# Design review: a minibinder for bacterial adenosylcobinamide kinase

Target, adenosylcobinamide kinase: MDKRIVFVTGGARSGKSTFALNLAMQHERRVFLATAEAFDGEMEARIRRHREERSDAFTTIEEPVGIGEALGRVPAGTGVVLLDCLTVWTGNLMYRFGEDESAIEREIESLLGVLRDPPCSVILVTNETGMGIVPENAMARRFRDMAGIINQRAATLSDEAWLLASGLPLRLK

Starting binder: DLEEILEEALSFIEHMSSDFSDDEEYREFVKELKKELEDRYEEIASSSDPAEADKEFQKAAFKFLIALYKFESYLEAKR

The two are predicted to dock like this:
């Protein structure tokens, strides 16, 4: 079996999304699993326009919270799932569940469970949150810590891990 | 204290926005987010229950953080 899990991280403007997209394009049947939730107004119109520009290359699934369940239900014959992104997913979990750590952990374990035996190749995109100076801000620390835990656990299960810096890929694993 | 929480949320948004600080469209979006968060703070601050107000405001701040990352993804794809 040639299923692979590829973990792609980097900061803003790092080229991580382009790198991940290029990896996904090596497969013939592609699913784009978007964690971004639909929002009202002008913001949503901008985001929808980008989705339409890529629609022929990917089948799109939008799932802000239950991504483990969604990943397990991708169509038979899917070659790759590009999951974009774990950072937004972290925020969705904290927004939806607040202080309910058990509910958050259940969603994390649901994803990890599927990643241990995925239905196809999976490319996970996330933001690197541990390399910058962190302000003295409890909200930022909680988000960073949760995102770090999720990123660490997903990267541990990946076969390849890449850090994108200034458009240049660095192999981590 | 709601005022301290508002300051933390605004500082958090400002910290997360620094990577695109040279992009005019991004700066305007961050400005809109800060205004919406301040407006939301004023709504919540009128609540009669301070503990629930703190929880509701933290949830609002995460909603706006999500919107910020969504907009950053848009900017990266646009380039």
């Amino acid at each position: 079996m040639d299923k692979r899990i590829v973990f792609v991280t980097g900061g803003a403007r790092s080229g991580k999304s382009t790198f991940a997209l290029n990896l996904a394009m090596q497969h013939e049947r592609r699913v784009f699993l978007a964690t971004a939730e639909a929002f009202d107004g002008e913001m949503e119109a901008r985001i929808r326009r980008h989705r339409e520009e890529r629609s022929d290359a990917f089948t799109t699934i939008e799932e802000p919270v239950g991504i483990g369940e969604a990943l397990g239900r991708v169509p038979a014959g899917t070659g790759v799932v590009l999951l974009d992104c774990l950072t937004v997913w972290t925020g969705n979990l904290m927004y939806r569940f607040g202080e309910d750590e058990s509910a958050i952990e259940r969603e994390i374990e649901s994803l990890l469970g599927v990643l241990r035996d995925p239905p196809c190749s999976v490319i996970l995109v996330t933001n690197e949150t541990g390399m910058g100076i962190v302000p003295e801000n409890a909200m930022a620390r909680r988000f960073r810590d949760m995102a770090g835990i999720i990123n660490q656990r997903a990267a541990t299960l990946s076969d390849e891990a890449w850090l994108l810096a200034s458009g240049l890929p660095l192999r981590l694993k | 204290d709601l005022e301290e929480i508002l300051e933390e949320a605004l500082s958090f948004i400002e910290h997360m926005s620094s990577d695109f600080s040279d992009d005019e469209e991004y700066r305007e979006f961050v400005k809109e987010l800060k205004k919406e968060l301040e407006d939301r703070y004023e709504e919540i601050a009128s609540s009669s229950d301070p503990a629930e107000a703190d929880k509701e405001f933290q949830k609002a701040a995460f909603k706006f953080l999500i919107a910020l990352y969504k907009f950053e993804s848009y900017l990266e794809a646009k380039r």

All structures and binding effects described here are computed, and none has been measured.

## Helix 3 and its neighbouring helices

Step 1 changes binder leucine 65 to alanine, phenylalanine 71 to leucine and glutamate 76 to arginine, all in helix 3, and the modelled interface deteriorates. In the parent sequence, the best design so far, Leu65 rests on target Phe143, and Phe71 on target Met43 and Arg46. Glu76 pairs with target Lys16 and hydrogen-bonds to the Arg13 backbone. The variant cannot be placed reliably, so lost packing and charge repulsion are only plausible causes. It is dropped.

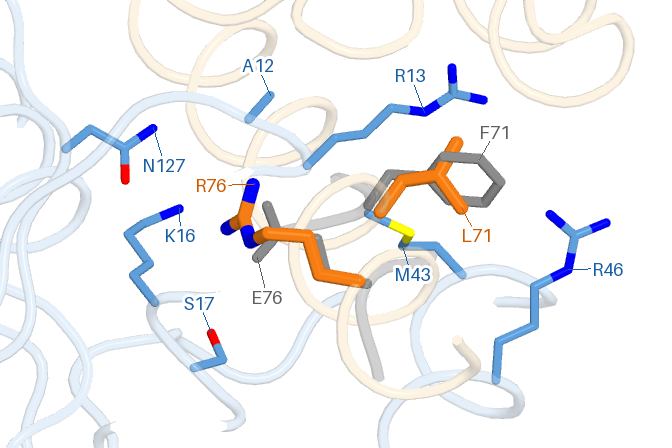
Glutamate 76 to arginine and phenylalanine 71 to leucine, overlaid on the parent pose near target Lys16 and Met43, with old side chains gray, new ones orange and target residues blue. Each close-up shows one of several predicted models, with close polar atoms joined by dashes; the discussion ignores those that don't recur across predictions.

Step 2 takes serine 11 to arginine, phenylalanine 29 to glutamate and glutamine 58 to arginine, one in each helix, giving a poorer predicted binder. Ser11 has no consistent partner, Gln58 grazes target Glu99 and Met139, and Phe29 lies against target Met43. A charge may suit that methionine badly, but the new pose is uncertain. The parent sequence stands.

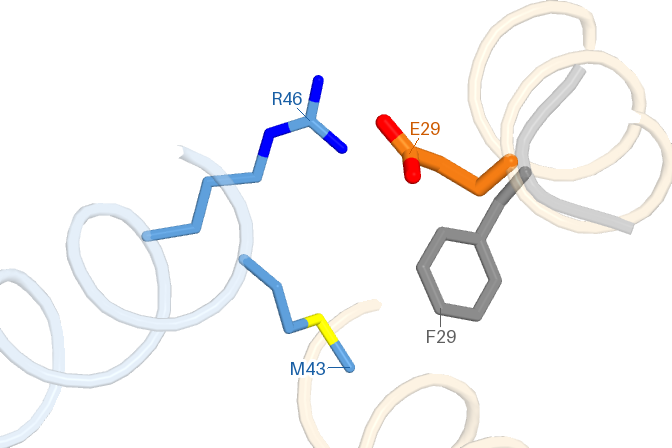
Phenylalanine 29 to glutamate, overlaid on the parent pose beside target Met43 and Arg46.

Step 3, tyrosine 74 to aspartate in helix 3, leaves predicted binding about level and is not kept. The ring lies against target Arg46 and His50, whereas aspartate retains His50 and forms a salt bridge with target Arg54. Binder Glu76 also gains hydrogen bonds to the target backbone. New polar contacts may simply offset lost packing.

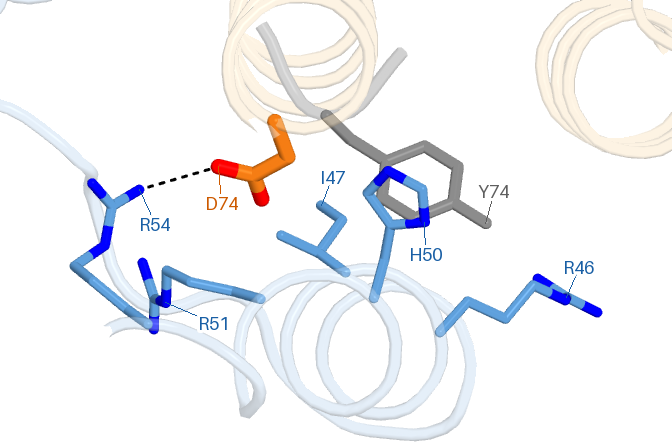
Tyrosine 74 to aspartate, with target Arg46, His50 and Arg54.

Step 4 combines histidine 15 to leucine in helix 1 with lysine 70 to glutamate and glutamate 76 to aspartate in helix 3, and is expected to make little difference. His15 hydrogen-bonds to the backbone of target Ile133, while Lys70 and Glu76 pair with target Glu44 and Lys16, respectively. Without a dependable pose, contacts cannot explain this tolerance. Nothing is carried forward.

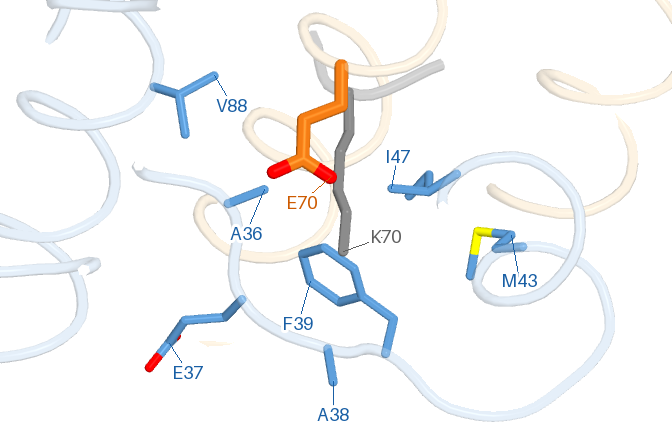
Lysine 70 to glutamate, near target Ala36, Glu37 and Phe39.

In step 5, alanine 9 to methionine in helix 1, with alanine 61 to lysine and tyrosine 69 to phenylalanine in helix 3, is predicted to destabilize the complex. Both alanines touch target Met139, and Tyr69 meets target Thr87, Asn127 and Phe143. Longer side chains might crowd Met139, though no reliable pose confirms this. The set is discarded.

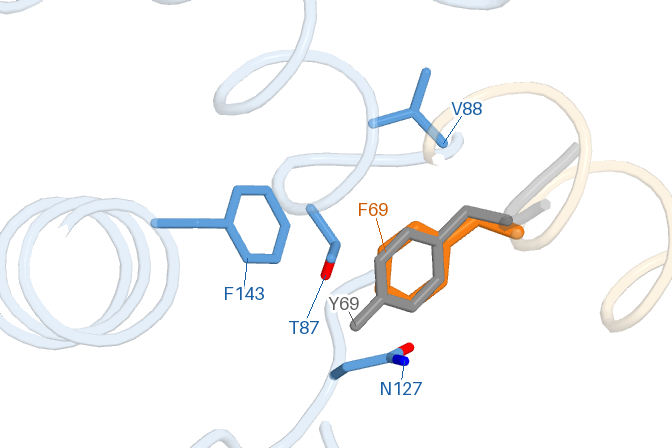
Tyrosine 69 to phenylalanine, with target Thr87, Asn127 and Phe143.

Step 6 changes serine 11 to phenylalanine, tyrosine 74 to tryptophan and lysine 78 to arginine, which together are expected to hurt. Of the original residues, only Tyr74 makes substantial contact, while Lys78, late in helix 3, brushes target His50. All the replacements add bulk, but their placement is unresolved and the cause unclear. The starting binder remains the parent sequence.

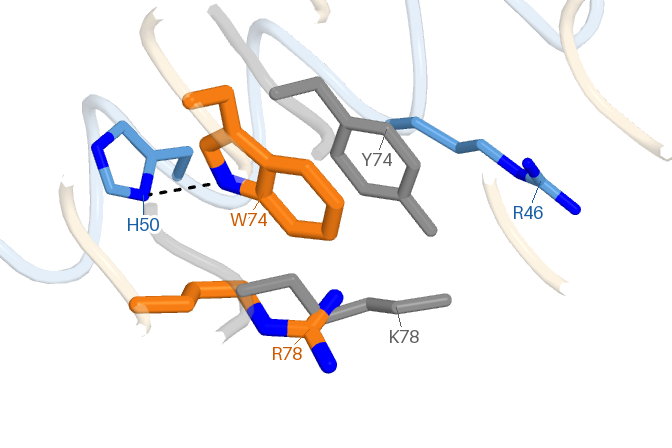
Tyrosine 74 to tryptophan and lysine 78 to arginine, beside target Arg46 and His50.

## The patch around target Phe143 and the interface rim

Step 7 makes tyrosine 69 to phenylalanine alone, and the modelled interface improves. The ring stays against target Thr87 and Phe143 but leaves Asn127. Removing the hydroxyl may avoid burying a polar group that has no hydrogen-bond partner. Phe69 joins the parent sequence, and the setback in step 5 now points toward one or both alanine substitutions.

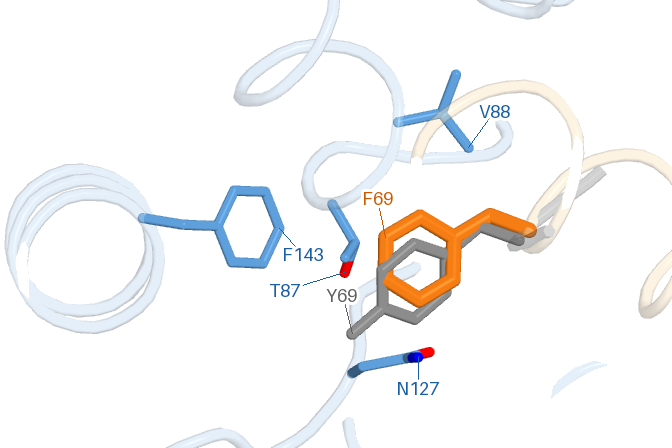
Tyrosine 69 to phenylalanine, among target Thr87, Val88, Asn127 and Phe143.

Step 8 shortens glutamate 25 to aspartate in helix 2, with no appreciable predicted effect. A glancing contact with target Arg46 gives way to packing against target His50. The length of this acidic side chain seems to matter little, and Glu25 stays.

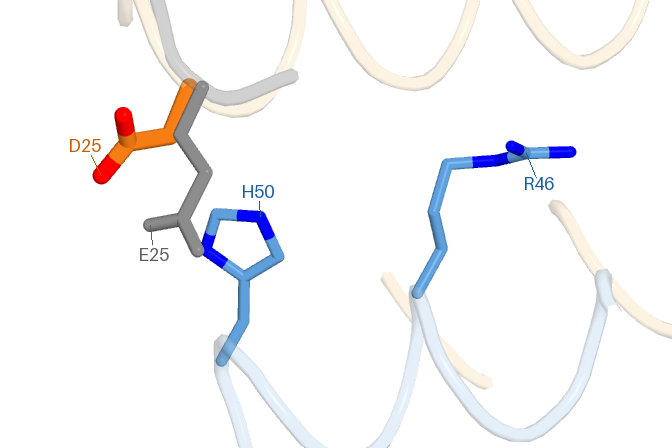
Glutamate 25 to aspartate, near target Arg46 and His50.

Step 9, phenylalanine 62 to tryptophan in helix 3, yields a better predicted binder. Either ring contacts target Met94, Tyr95, Met139 and Phe143, so the larger indole probably fills this hydrophobic patch more completely. Some neighbouring contacts disappear, including binder Ala61 with target Met139 and binder Phe69 with target Thr87. Trp62 is carried forward.

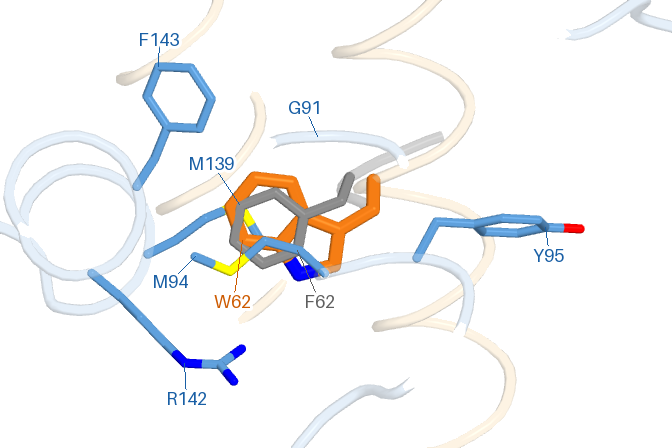
Phenylalanine 62 to tryptophan, with target Met94, Tyr95, Met139 and Phe143.

Step 10 changes phenylalanine 12 to tyrosine in helix 1, plus tryptophan 62 to isoleucine and alanine 67 to methionine in helix 3, and the modelled interface deteriorates. Tyr12 keeps the same partners, and Met67 reaches beyond target Phe39 to Met43 and Ile47. Ile62, however, loses target Met139 and Phe143. That uncovered patch is the likeliest cause, although the substitution is not isolated. None is kept.

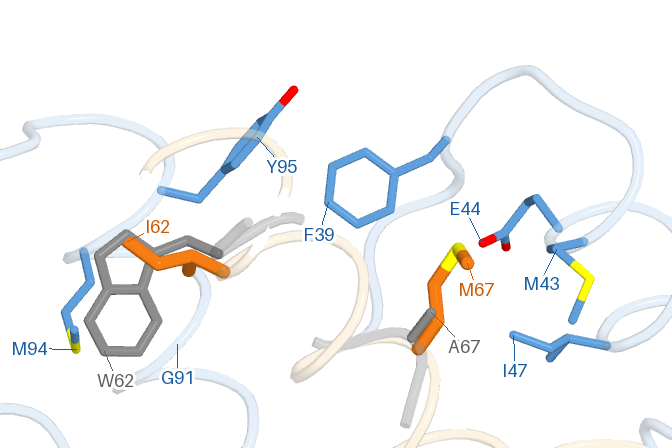
Tryptophan 62 to isoleucine and alanine 67 to methionine, with target Phe39, Met43, Met94 and Tyr95.

Step 11, aspartate 19 to leucine in the loop after helix 1, is predicted to destabilize the complex severely. Asp19 sits against target Ala12, whereas leucine finds no lasting partner. Binder Phe20 and Asp22 also lose their packing and salt bridge with target Arg13. Aspartate may therefore support the shape of the whole loop, and it is retained.

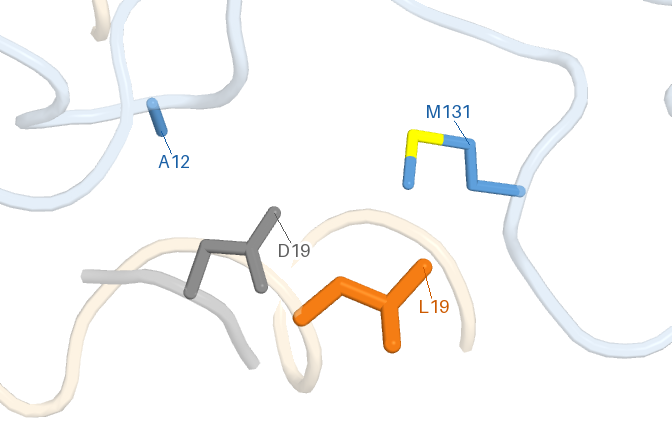
Aspartate 19 to leucine, near target Ala12 and Met131.

Step 12 converts glutamate 8 to glutamine in helix 1, and the modelled interface is essentially as good as before. Both residues touch target Asn137 and hydrogen-bond to it through their backbone. Glutamine adds a bond to the backbone of target Met139 without evident benefit, so Glu8 remains.

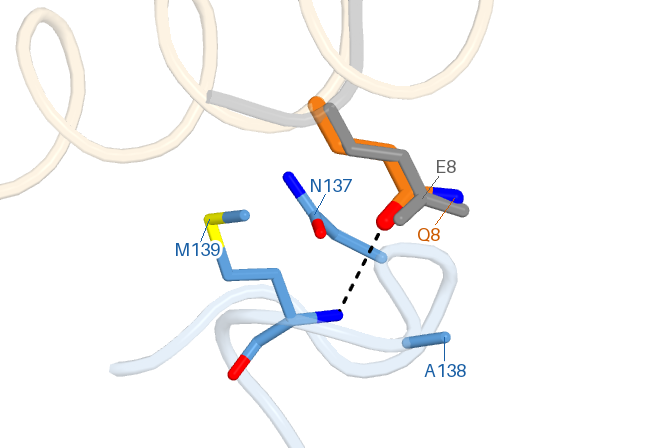
Glutamate 8 to glutamine, beside target Asn137, Ala138 and Met139.

## Polar contacts along helix 3 and the loops

Step 13 pairs lysine 70 to glutamate with tyrosine 74 to glutamate and is expected to help. Position 70 gives up its salt bridge with target Glu44 and contact with Ile47, keeps its bond to the Glu37 backbone and gains Phe39. Position 74 trades a hydrogen bond to target His50 for a salt bridge with Arg51. An acid plausibly suits that basic stretch, but aspartate alone made no difference in step 3, so charge is an incomplete explanation. Both substitutions are adopted.

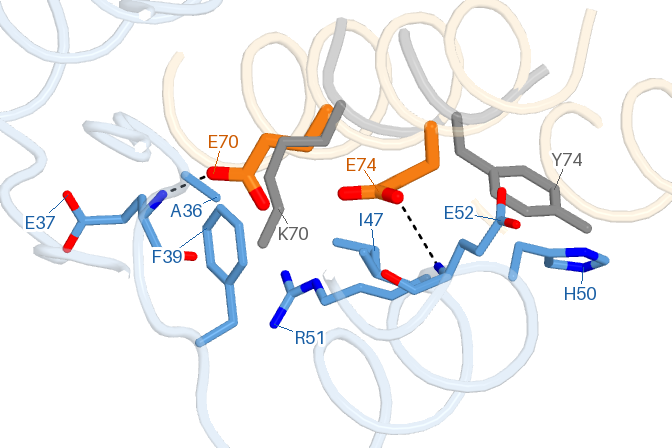
Lysine 70 to glutamate and tyrosine 74 to glutamate, with target Glu37, Phe39, His50 and Arg51.

Step 14 introduces aspartate 22 to asparagine, alanine 67 to leucine and glutamate 74 to lysine, and predicted binding hardly moves. Loop residue 22 loses its salt bridge with target Arg13, which binder Asp23 takes over. Leu67 exchanges target Met43 for Glu44 and Ile47, while Lys74 forfeits the bridge to target Arg51 and approaches the like-charged Arg54. Gains and losses may cancel, and the parent sequence stands.

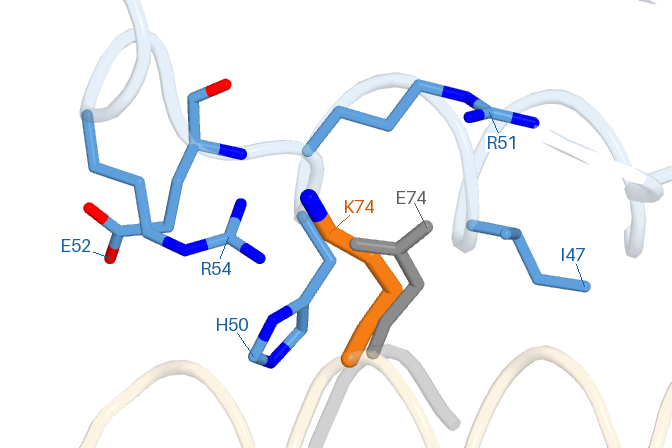
Glutamate 74 to lysine, near target His50, Arg51 and Arg54.

Step 15 changes glutamate 32 to arginine, phenylalanine 64 to tyrosine and glutamate 74 to glutamine, producing a comparable predicted binder. In helix 2, residue 32 switches from target Arg46 to the acidic Asp40 and Glu42. Tyr64 loses target Met43, and Gln74 replaces the bridge to target Arg51 with a hydrogen bond to Arg46. This surface seems to offer partners for either charge. The set is not adopted.

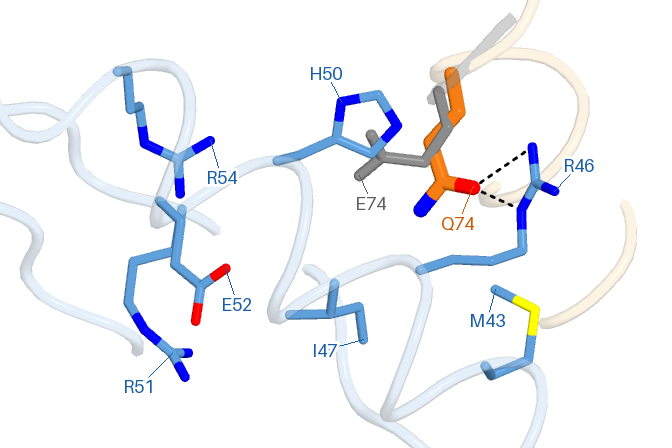
Glutamate 74 to glutamine, with target Arg46, His50 and Arg51.

In step 16, alanine 67 to lysine, serine 73 to asparagine and glutamate 76 to aspartate are together predicted to stabilize the complex. Lys67 leaves target Phe39, keeps Met43 and gains a salt bridge with Asp40. Asn73 hydrogen-bonds to target Asp84, which serine scarcely reaches, and Asp76 preserves the bonds to target Arg13 and Lys16. Binder Glu74 also engages target Arg46 and His50. The added polar pairing probably contributes, though no single substitution can take the credit. All three are kept.

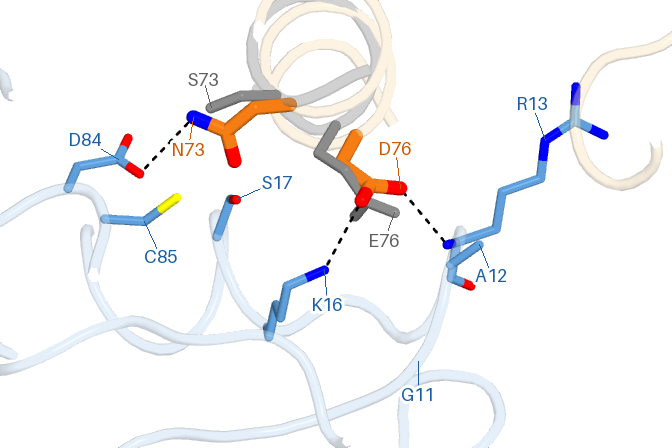
Glutamate 76 to aspartate and serine 73 to asparagine, with target Arg13, Lys16 and Asp84.

Step 17 takes phenylalanine 20 to tyrosine, glutamine 58 to lysine and arginine 79 to serine, and the modelled interface improves. Tyr20 maintains the loop's packing against target Ala12 and Arg13. Lys58 forms a salt bridge with target Glu99, where glutamine only skims Met139. At the binder's C-terminus, Ser79 removes a positive charge near target Arg13. Better charge matching is a reasonable inference, and the substitutions are carried forward together.

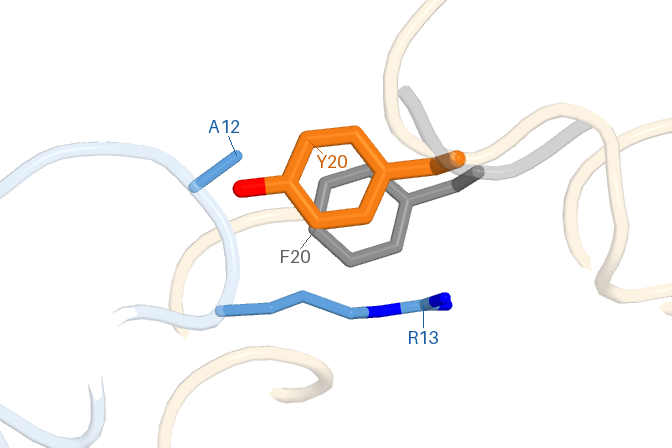
Phenylalanine 20 to tyrosine, beside target Ala12 and Arg13.

## The whole interface

The best design combines steps 7, 9, 13, 16 and 17. It is a far better predicted binder than the start, and its interface is modelled with confidence.

Final binder: DLEEILEEALSFIEHMSSDYSDDEEYREFVKELKKELEDRYEEIASSSDPAEADKEFKKAAWKFLIKLFEFENELDAKS

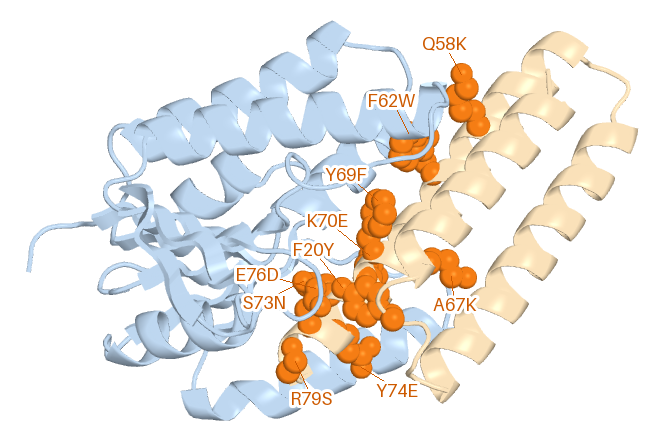
The final complex, with the target pale blue, the binder pale orange and side chains that differ from the start as orange spheres.

The predictions favor aromatic binder residues around target Met139 and Phe143: tryptophan at 62 and phenylalanine at 69, each supported by a lone substitution, alongside Phe12. They also favor keeping Asp19 in the loop that meets target Ala12 and Arg13.

Around that core, they favor complementary polar residues, on evidence from grouped substitutions. These are lysines at 58 and 67 facing target Glu99 and Asp40, asparagine at 73 facing target Asp84, and an acid at 76 facing target Lys16. Glutamates at 70 and 74 are favored as a pair, although 74 appears to accept varied side chains.

The clearest thing to avoid is leucine at 19. More tentatively, the predictions disfavor a smaller aliphatic residue at 62, long side chains at 9 and 61 together, and positive charge at 76 or 79 near target Arg13 and Lys16.